# Reading mutations in a nanobody against a rhodanese-like protein

The target is a rhodanese-like domain-containing protein from Marivivens, possibly just one domain of it. The modelled site combines its N-terminal stretch with nearby loops, helices and a strand.

Target sequence: MFQMLRSAMTPAAPANRVTVQDAIAKSKTDEVVVIDVRDISEIKASGMAEGAVHVPLATLQMKANPSSPECLDVFKSGKPVAVYCAAGGRAGMAVQALQGFGYDAHNIGGFGHWAQAGGPVRR

Starting nanobody (VHH): QVQLQESGGGLVQPGGSLRLSCAASGSISKYAKMGWYRQAPGKQREPVAISLGVFTTMYAEPVKGRFTISRDNAQNKVYLQMNSLKPEDTAVYYCWLFVFRTKTESWGQGTQVTVSS

A model of the two together, with the target as the first chain:
Amino acid sequence: MFQMLRSAMTPAAPANRVTVQDAIAKSKTDEVVVIDVRDISEIKASGMAEGAVHVPLATLQMKANPSSPECLDVFKSGKPVAVYCAAGGRAGMAVQALQGFGYDAHNIGGFGHWAQAGGPVRR
Amino acid sequence: QVQLQESGGGLVQPGGSLRLSCAASGSISKYAKMGWYRQAPGKQREPVAISLGVFTTMYAEPVKGRFTISRDNAQNKVYLQMNSLKPEDTAVYYCWLFVFRTKTESWGQGTQVTVSS
């Protein structure tokens, strides 16, 4: 079994982070996995990023853990993961958990940031 | 089936620098996790620096700010630049590769780094 991150490790402070603009561009070329960690009621109210996968924060341990039989196939490539919620708080918690599993995970803020940056939306 | 070979280890004085290289024998996905572990005598093998793929690199606290991991996917290599070396950095350094889809690990044979006056 892979034993990555047994010791406490922290991200470097380098400049190369995935912004919301980067996530929009890379989503179009299938180079990033975008996840929406909001509740279903929020998605019904606003829609969600086109092409994103809905993974409510409470389900993350089951759906993104590589050791879980419930791990979604979209995570198994190891592509960068861009996470948003309503305002960024839940996305930050999700990123910490995803980094603990070894994902290249990034907080891109809230759904409003995605939409304001011109990201495609679906209902 | 991917084989990893380290090079660049050696003896260096405290405060010195070394650059480790790791060559892979096959294609490596840019999304594969790659990095460096080390094992000092009598201690467990521990992670040092890990590239999670395209953007994020992770460092153990004792090396943060002194060590830099980098990748060259065109040449199938990963590097560890080690600056401001301390006697505590003395260890065998191992190249490591992990592929999420297959859950497979690969390890190099190790290269000795010794930091001594």
């Amino acid at each position: 079994m892979f034993q990555m991150l047994r010791s406490a490790m922290t991200p470097a402070a380098p400049a190369n982070r995935v912004t919301v603009q980067d996530a929009i561009a890379k989503s179009k070329t299938d180079e990033v996995v975008v996840i929406d960690v909001r509740d279903i009621s929020e998605i019904k109210a606003s829609g969600m990023a086109e092409g994103a996968v809905h993974v409510p924060l409470a389900t993350l341990q089951m759906k993104a853990n590589p050791s879980s039989p419930e791990c979604l196939d979209v995570f198994k490539s190891g592509k960068p993961v861009a996470v948003y919620c309503a305002a960024g708080g839940r996305a930050g918690m999700a990123v910490q958990a995803l980094q603990g599993f070894g994902y290249d995970a990034h907080n891109i803020g809230g759904f409003g940031h995605w939409a304001q940056a011109g990201g495609p939306v679906r209902r | 089936q991917v084989q990893l070979q380290e090079s660049g280890g050696g003896l260096v004085q405290p405060g010195g620098s070394l650059r480790l290289s790791c060559a892979a024998s096959g294609s490596i996905s840019k999304y594969a996790k790659m990095g460096w572990y080390r094992q000092a005598p009598g201690k467990q093998r521990e992670p040092v620096a890990i590239s999670l793929g395209v953007f994020t690199t992770m460092y153990a606290e004792p090396v943060k700010g002194r060590f830099t991991i980098s990748r060259d996917n065109a040449q199938n290599k990963v590097y560890l630049q080690m600056n401001s070396l301390k006697p505590e950095d003395t260890a065998v350094y191992y190249c490591w590769l992990f592929v999420f889809r297959t859950k497979t690990e690969s390890w190099g044979q190790g290269t000795q780094v010794t930091v001594s006056s």

Numbering runs sequentially along each chain, not by an antibody scheme. All structures and binding effects here are computed estimates that experiments would have to confirm.

Every mutation is in the binder. Each mutant is built on and compared with the baseline, the best design so far, which is initially the starting nanobody.

## T56V

Q: How does the T56V mutant bind compared with the baseline?

A: It is predicted to bind far more weakly and is dropped. In CDR2, T56 packs against the target's D104 and hydrogen-bonds to it through both backbone and side chain. The mutant cannot be placed reliably. Valine has a similar shape but no hydroxyl, which suggests that the polar contact matters.

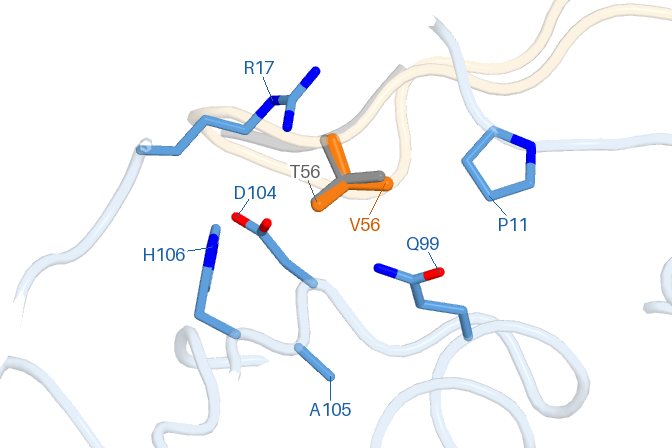
T56V near the target's D104, Q99 and H106, with the old side chain gray, the new one orange and target residues blue. Dashes in these pictures mark polar contacts in a single prediction; the text goes by what most predictions agree on, which may be fewer bonds.

## F55Y

Q: What does F55Y do to recognition of the target?

A: Predicted recognition improves, and this becomes the baseline. F55, in CDR2, rests against the target's V18, K26, P80, D104 and H106, with a backbone hydrogen bond to D104. Tyrosine keeps this arrangement but trades K26 for N16. Its hydroxyl may suit the polar rim of this patch, although no new hydrogen bond appears.

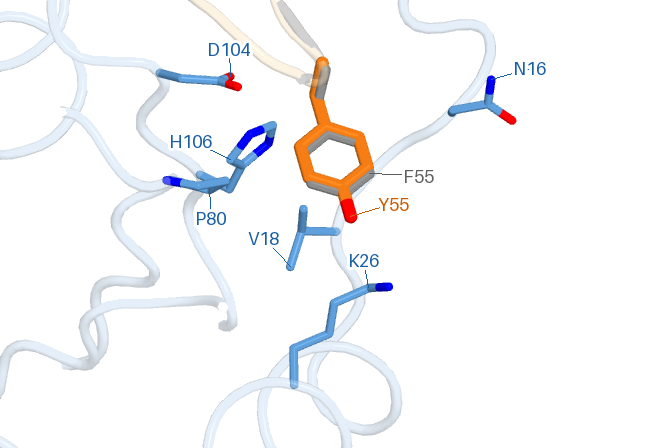
F55Y among the target's N16, V18, K26, P80, D104 and H106.

## Y55S

Q: Would you expect Y55S to help the binder engage the target?

A: No, it should hinder engagement severely, so Y55 stays. Where the ring packed broadly, serine only grazes the target's A15, R17, D104 and H106. The binder's V54 also leaves the target's P80, and T56 loses its backbone bond to D104. The ring probably steadies its neighbours in the loop.

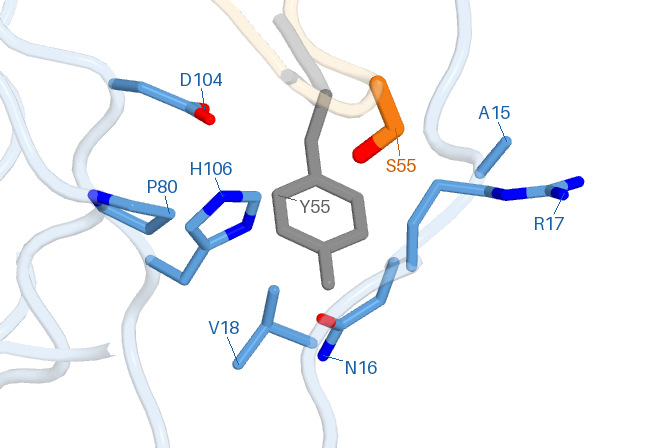
Y55S with the target's A15, R17, V18, P80, D104 and H106.

## Y55K

Q: Is Y55K bad news for binding?

A: Yes, the prediction is much worse, and the baseline stands. No dependable binding arrangement emerges. Lysine is long but offers no flat face to the target's V18, P80 and H106, and its charge may be unwelcome near the target's K26.

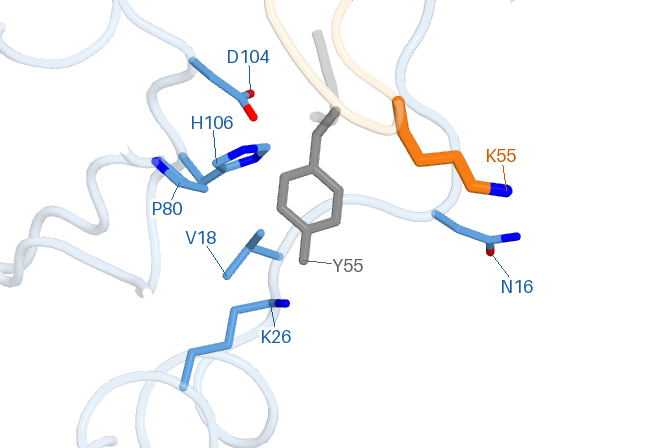
Y55K beside the target's V18, K26, P80 and H106.

## L52P

Q: Could L52P cost the binder some of its grip?

A: Yes, the predicted grip loosens greatly, so L52 remains. This CDR2 leucine lies against the target's G102, Y103 and D104. With proline, the binder's position is uncertain. Proline has less reach and restricts the backbone, and either could unsettle the loop.

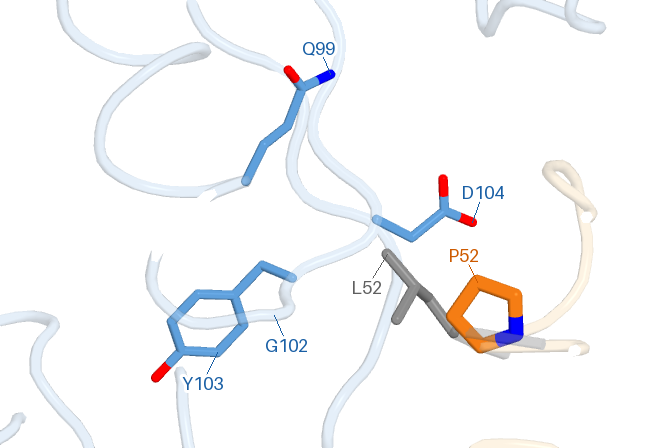
L52P next to the target's G102, Y103 and D104.

## G53R

Q: How does G53R binding compare with the baseline?

A: It is expected to be far weaker, and the mutation is discarded. G53, in CDR2, only brushes the target's D104. Arginine might seem a natural partner for that aspartate, but no trustworthy complex results. The loop may lack room for it or need glycine's backbone freedom.

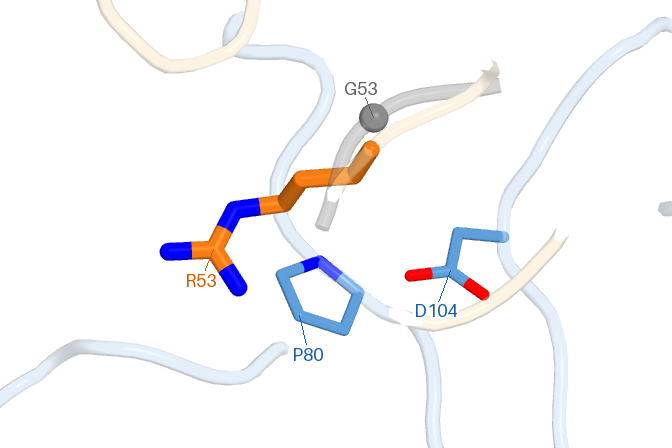
G53R near the target's P80 and D104.

## L52V

Q: How does L52V affect recognition?

A: Predicted recognition suffers, and leucine is retained. Valine still touches the target's Y103 but loses G102 and D104. A new hydrogen bond from the binder's K33 to the target's G102 backbone does not compensate. As with proline, a shorter side chain seems unable to cover this surface.

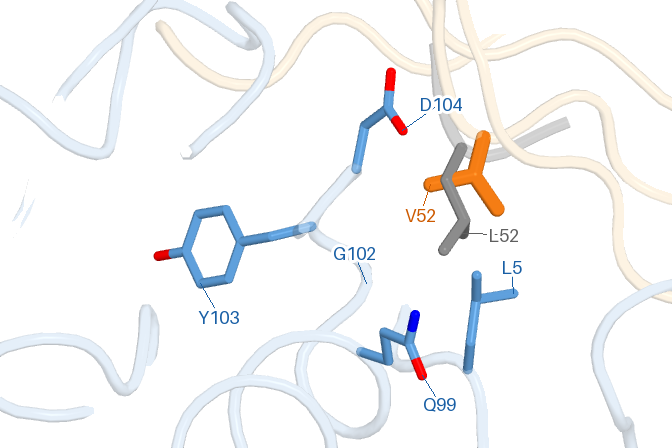
L52V with the target's G102, Y103 and D104.

## G53P

Q: Should G53P help engagement?

A: No, it is predicted to hinder it badly, so G53 stays. Glycine's light contact with the target's D104 gives way to a complex too uncertain to interpret. With both arginine and proline faring poorly, glycine's value probably lies in the loop shape it permits.

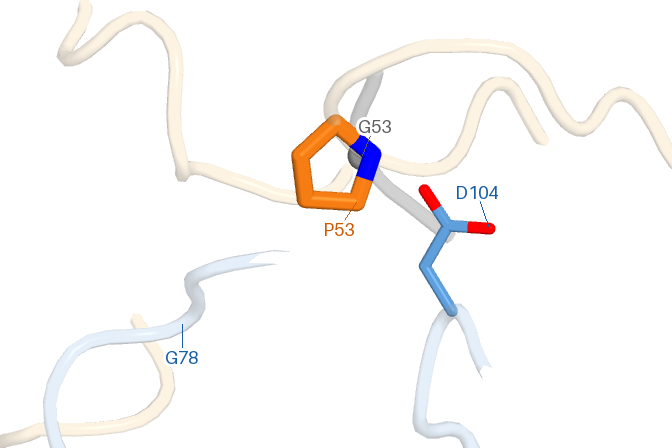
G53P near the target's G78 and D104.

## Y59V

Q: Does Y59V spell trouble for binding?

A: No, it is predicted to be about neutral, and the baseline is unchanged. At the end of CDR2, either residue makes a backbone-to-backbone hydrogen bond with the target's T10 and packs on A12. The binder's M58 also picks up the target's L5. These contacts apparently need no ring at position 59.

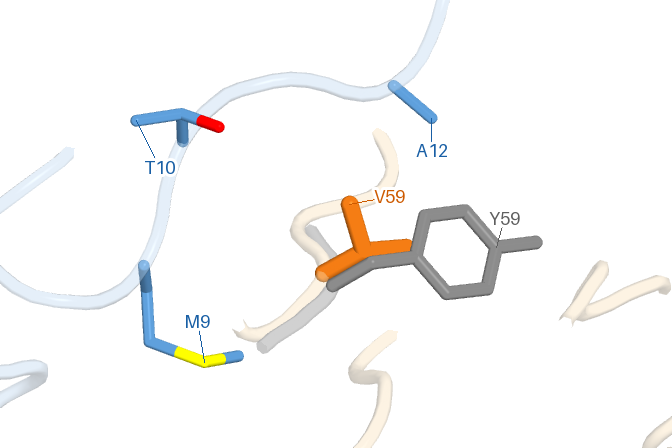
Y59V alongside the target's M9, T10 and A12.

## M58Q

Q: Might M58Q loosen the binder's hold?

A: Yes, the computed hold is far looser, and M58 is kept. This CDR2 methionine lies along the target's M9, T10 and P11, whereas the mutant finds no convincing placement. Glutamine is similar in length, so its polar amide is probably a poor match for this largely nonpolar stretch.

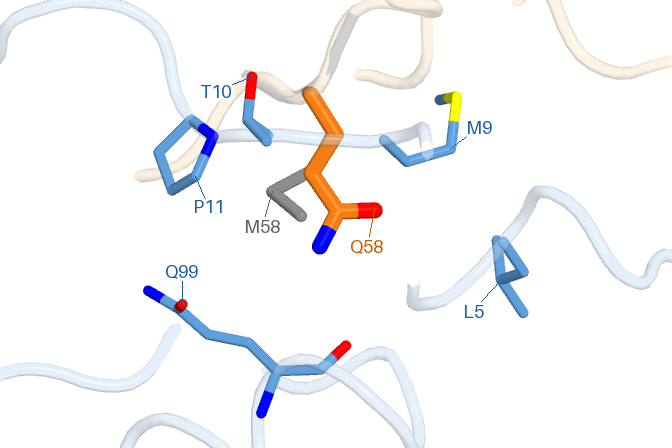
M58Q, with the mutant laid onto the earlier design's pose, near the target's L5, M9, T10 and P11.

## I50Q

Q: How does the I50Q mutant bind relative to the baseline?

A: It is predicted to bind more tightly and becomes the baseline, carrying F55Y with it. At the start of CDR2, isoleucine and glutamine both pack against the target's M9. The contacts do not explain the gain.

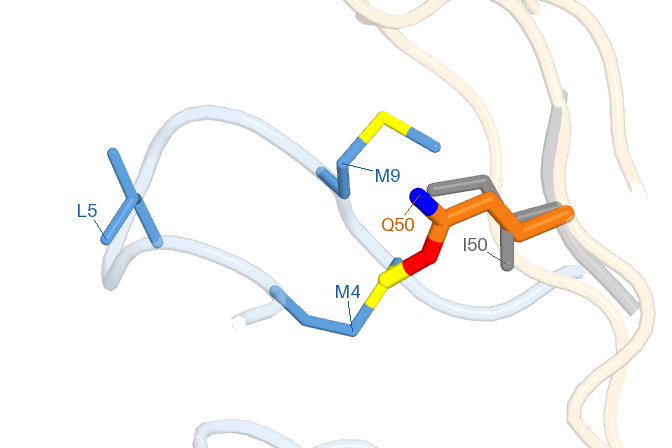
I50Q near the target's M4, L5 and M9.

## R101F

Q: What is the effect of R101F on recognition?

A: Recognition declines in the prediction, so R101 stays. This CDR3 arginine forms a salt bridge with the target's D73. Phenylalanine gives that up while keeping the packing and backbone hydrogen bond with K76. The binder's Y55 and E61 also lose contacts with the target's N16 and T10, respectively, so the lost charge may be only part of the cause.

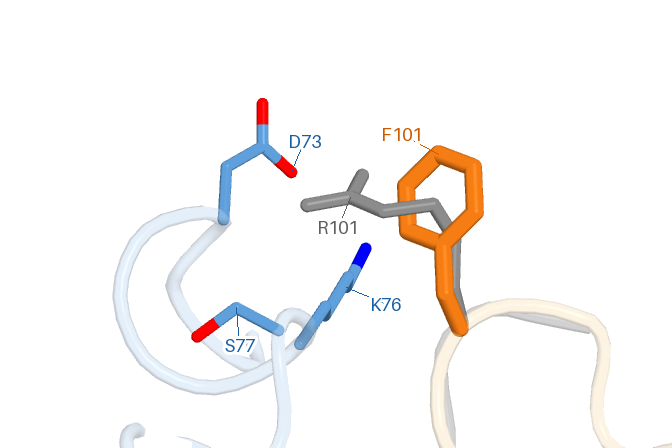
R101F with the target's D73, K76 and S77.

## T57I

Q: Would you expect T57I to aid engagement?

A: No, predicted engagement is essentially unaffected, and the mutation is not adopted. Both residues at this CDR2 position hydrogen-bond backbone to backbone with the target's A12. Isoleucine adds packing on A12 without clear benefit, suggesting that the main chain does the work.

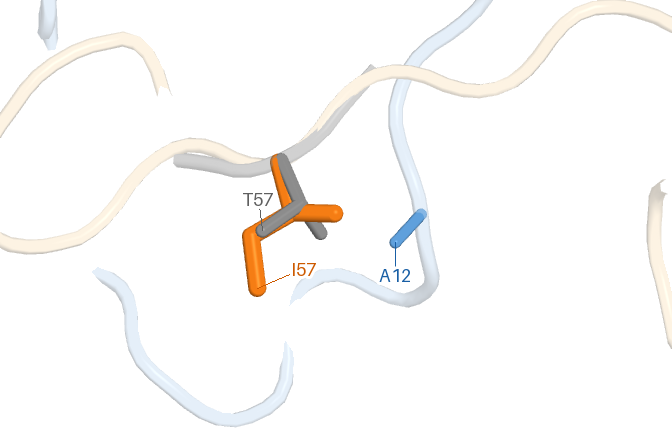
T57I beside the target's A12.

## Y31R

Q: Is Y31R bad for binding?

A: Yes, it is predicted to be very damaging, and Y31 remains. This CDR1 tyrosine covers the target's G78, K79 and P80, while arginine packs against K76 instead. The binder shifts, losing the salt bridge between its K30 and the target's E31, along with packing on the target's G102 and D104. The ring probably helps set the binder's orientation.

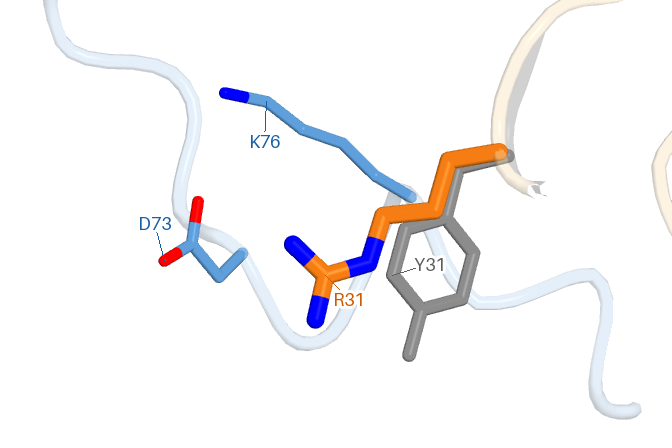
Y31R, with the old binder laid onto the new pose, near the target's D73 and K76.

## T57I, F100M and R101K

Q: Could T57I, F100M and R101K together cost some grip?

A: No, the predicted grip is much as before, and the baseline stands. I57 again adds packing on the target's A12. In CDR3, F100 touches the target's P66, K76, G78, G102 and Y103, but methionine keeps only Y103. K101 retains the backbone bond to the target's K76 without the D73 salt bridge, and the binder's K33 gains a bond to the target's G102 backbone. Gains may offset losses, but the individual effects cannot be separated.

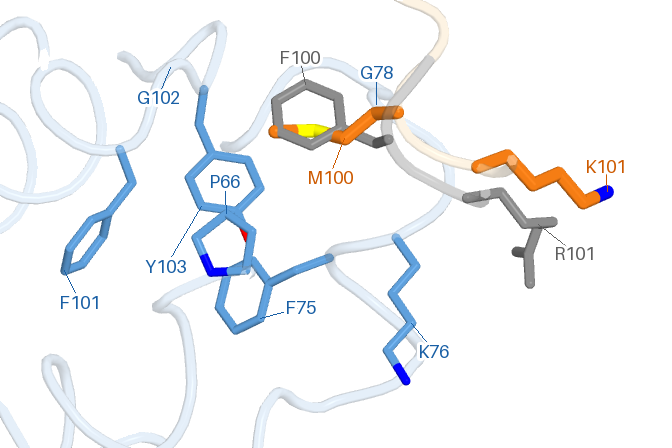
F100M and R101K with the target's P66, K76, G78, G102 and Y103.

## Y55S alongside Q50

Q: How does Y55S bind compared with the baseline that now carries Q50?

A: It is again predicted to bind far more weakly, and is set aside. Serine hydrogen-bonds to the target's D104 but gives up the ring's packing, and the binder's L52 loses the target's G102 and Y103. A polar contact appears to be no substitute for aromatic coverage here.

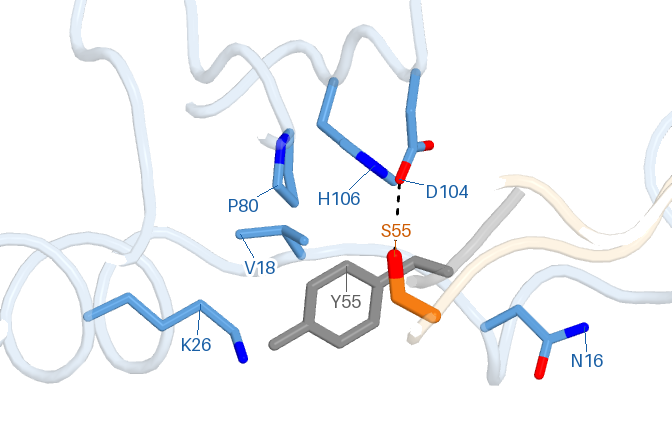
Y55S among the target's N16, V18, P80, D104 and H106.

## K33Q, V54L and V99I

Q: How do K33Q, V54L and V99I together affect recognition?

A: Predicted recognition improves, and this mutant becomes the baseline. In CDR1, Q33 keeps lysine's packing on the target's G102 and adds a hydrogen bond to its backbone. In CDR2, L54, like valine, packs on the target's P80 and bonds through its backbone to D104. Position 99, in CDR3, has no lasting target contact either way.

Elsewhere, the binder's Q50 and Y55 gain hydrogen bonds to the target's R6 and K26, respectively, and framework P47 reaches the target's L5. The binder's K30 loses its salt bridge. No single mutation can be given the credit.

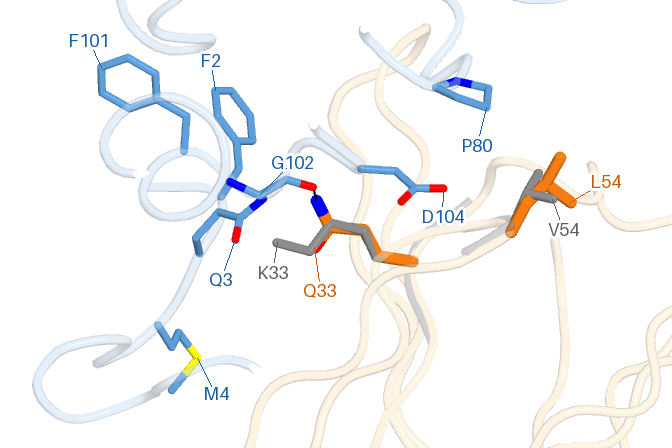
K33Q and V54L with the target's P80, G102 and D104.

## Y59F

Q: Should Y59F help the binder engage?

A: No, engagement looks about the same in the prediction, so Y59 is kept. The backbone bond to the target's T10 and the packing on A12 both persist. As with valine, the hydroxyl seems dispensable.

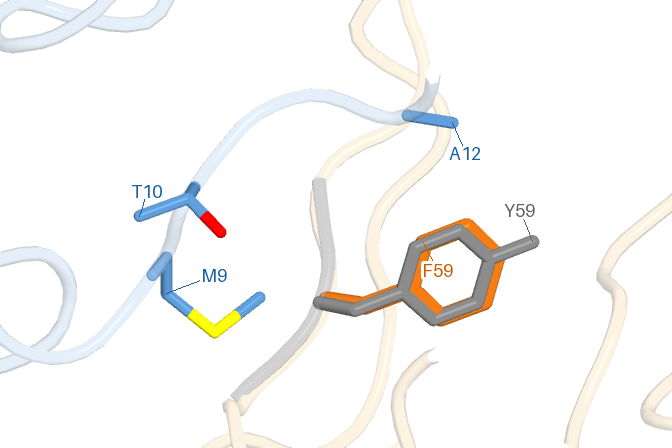
Y59F alongside the target's M9, T10 and A12.

## What this target wants from a binder

The best design carries K33Q, I50Q, V54L, F55Y and V99I. It is predicted to bind far better than the starting nanobody, with a confidently modelled interface.

Its sequence: QVQLQESGGGLVQPGGSLRLSCAASGSISKYAQMGWYRQAPGKQREPVAQSLGLYTTMYAEPVKGRFTISRDNAQNKVYLQMNSLKPEDTAVYYCWLFIFRTKTESWGQGTQVTVSS

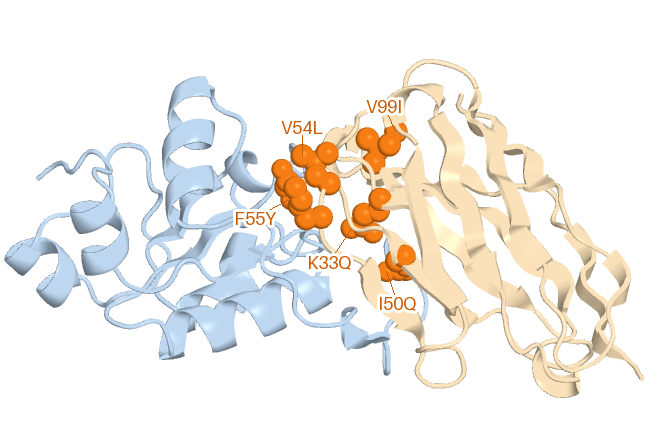
The whole final complex, with the target pale blue, the binder pale orange and side chains that differ from the start as orange spheres.

The predictions favor an interface carried mainly by CDR2. Around the target's D104, they favor leucine at binder position 52, glycine at 53, an aromatic ring at 55, preferably tyrosine, and threonine with its hydroxyl at 56. Along the target's N-terminal stretch, they favor methionine at 58 and glutamine at 50. Binder positions 57 and 59 bond through their backbones and tolerate the substitutions tried.

Beyond CDR2, the predictions favor tyrosine at binder position 31, over the target's G78 to P80. They prefer arginine to phenylalanine at 101, although the best design keeps only that residue's backbone bond to the target's K76. The binder's Q33, L54 and I99 are supported only as a group.

The changes to avoid, on these predictions, are shortening L52, replacing G53 with arginine or proline, removing the ring at 31 or 55, taking the hydroxyl from 56, and making 58 polar.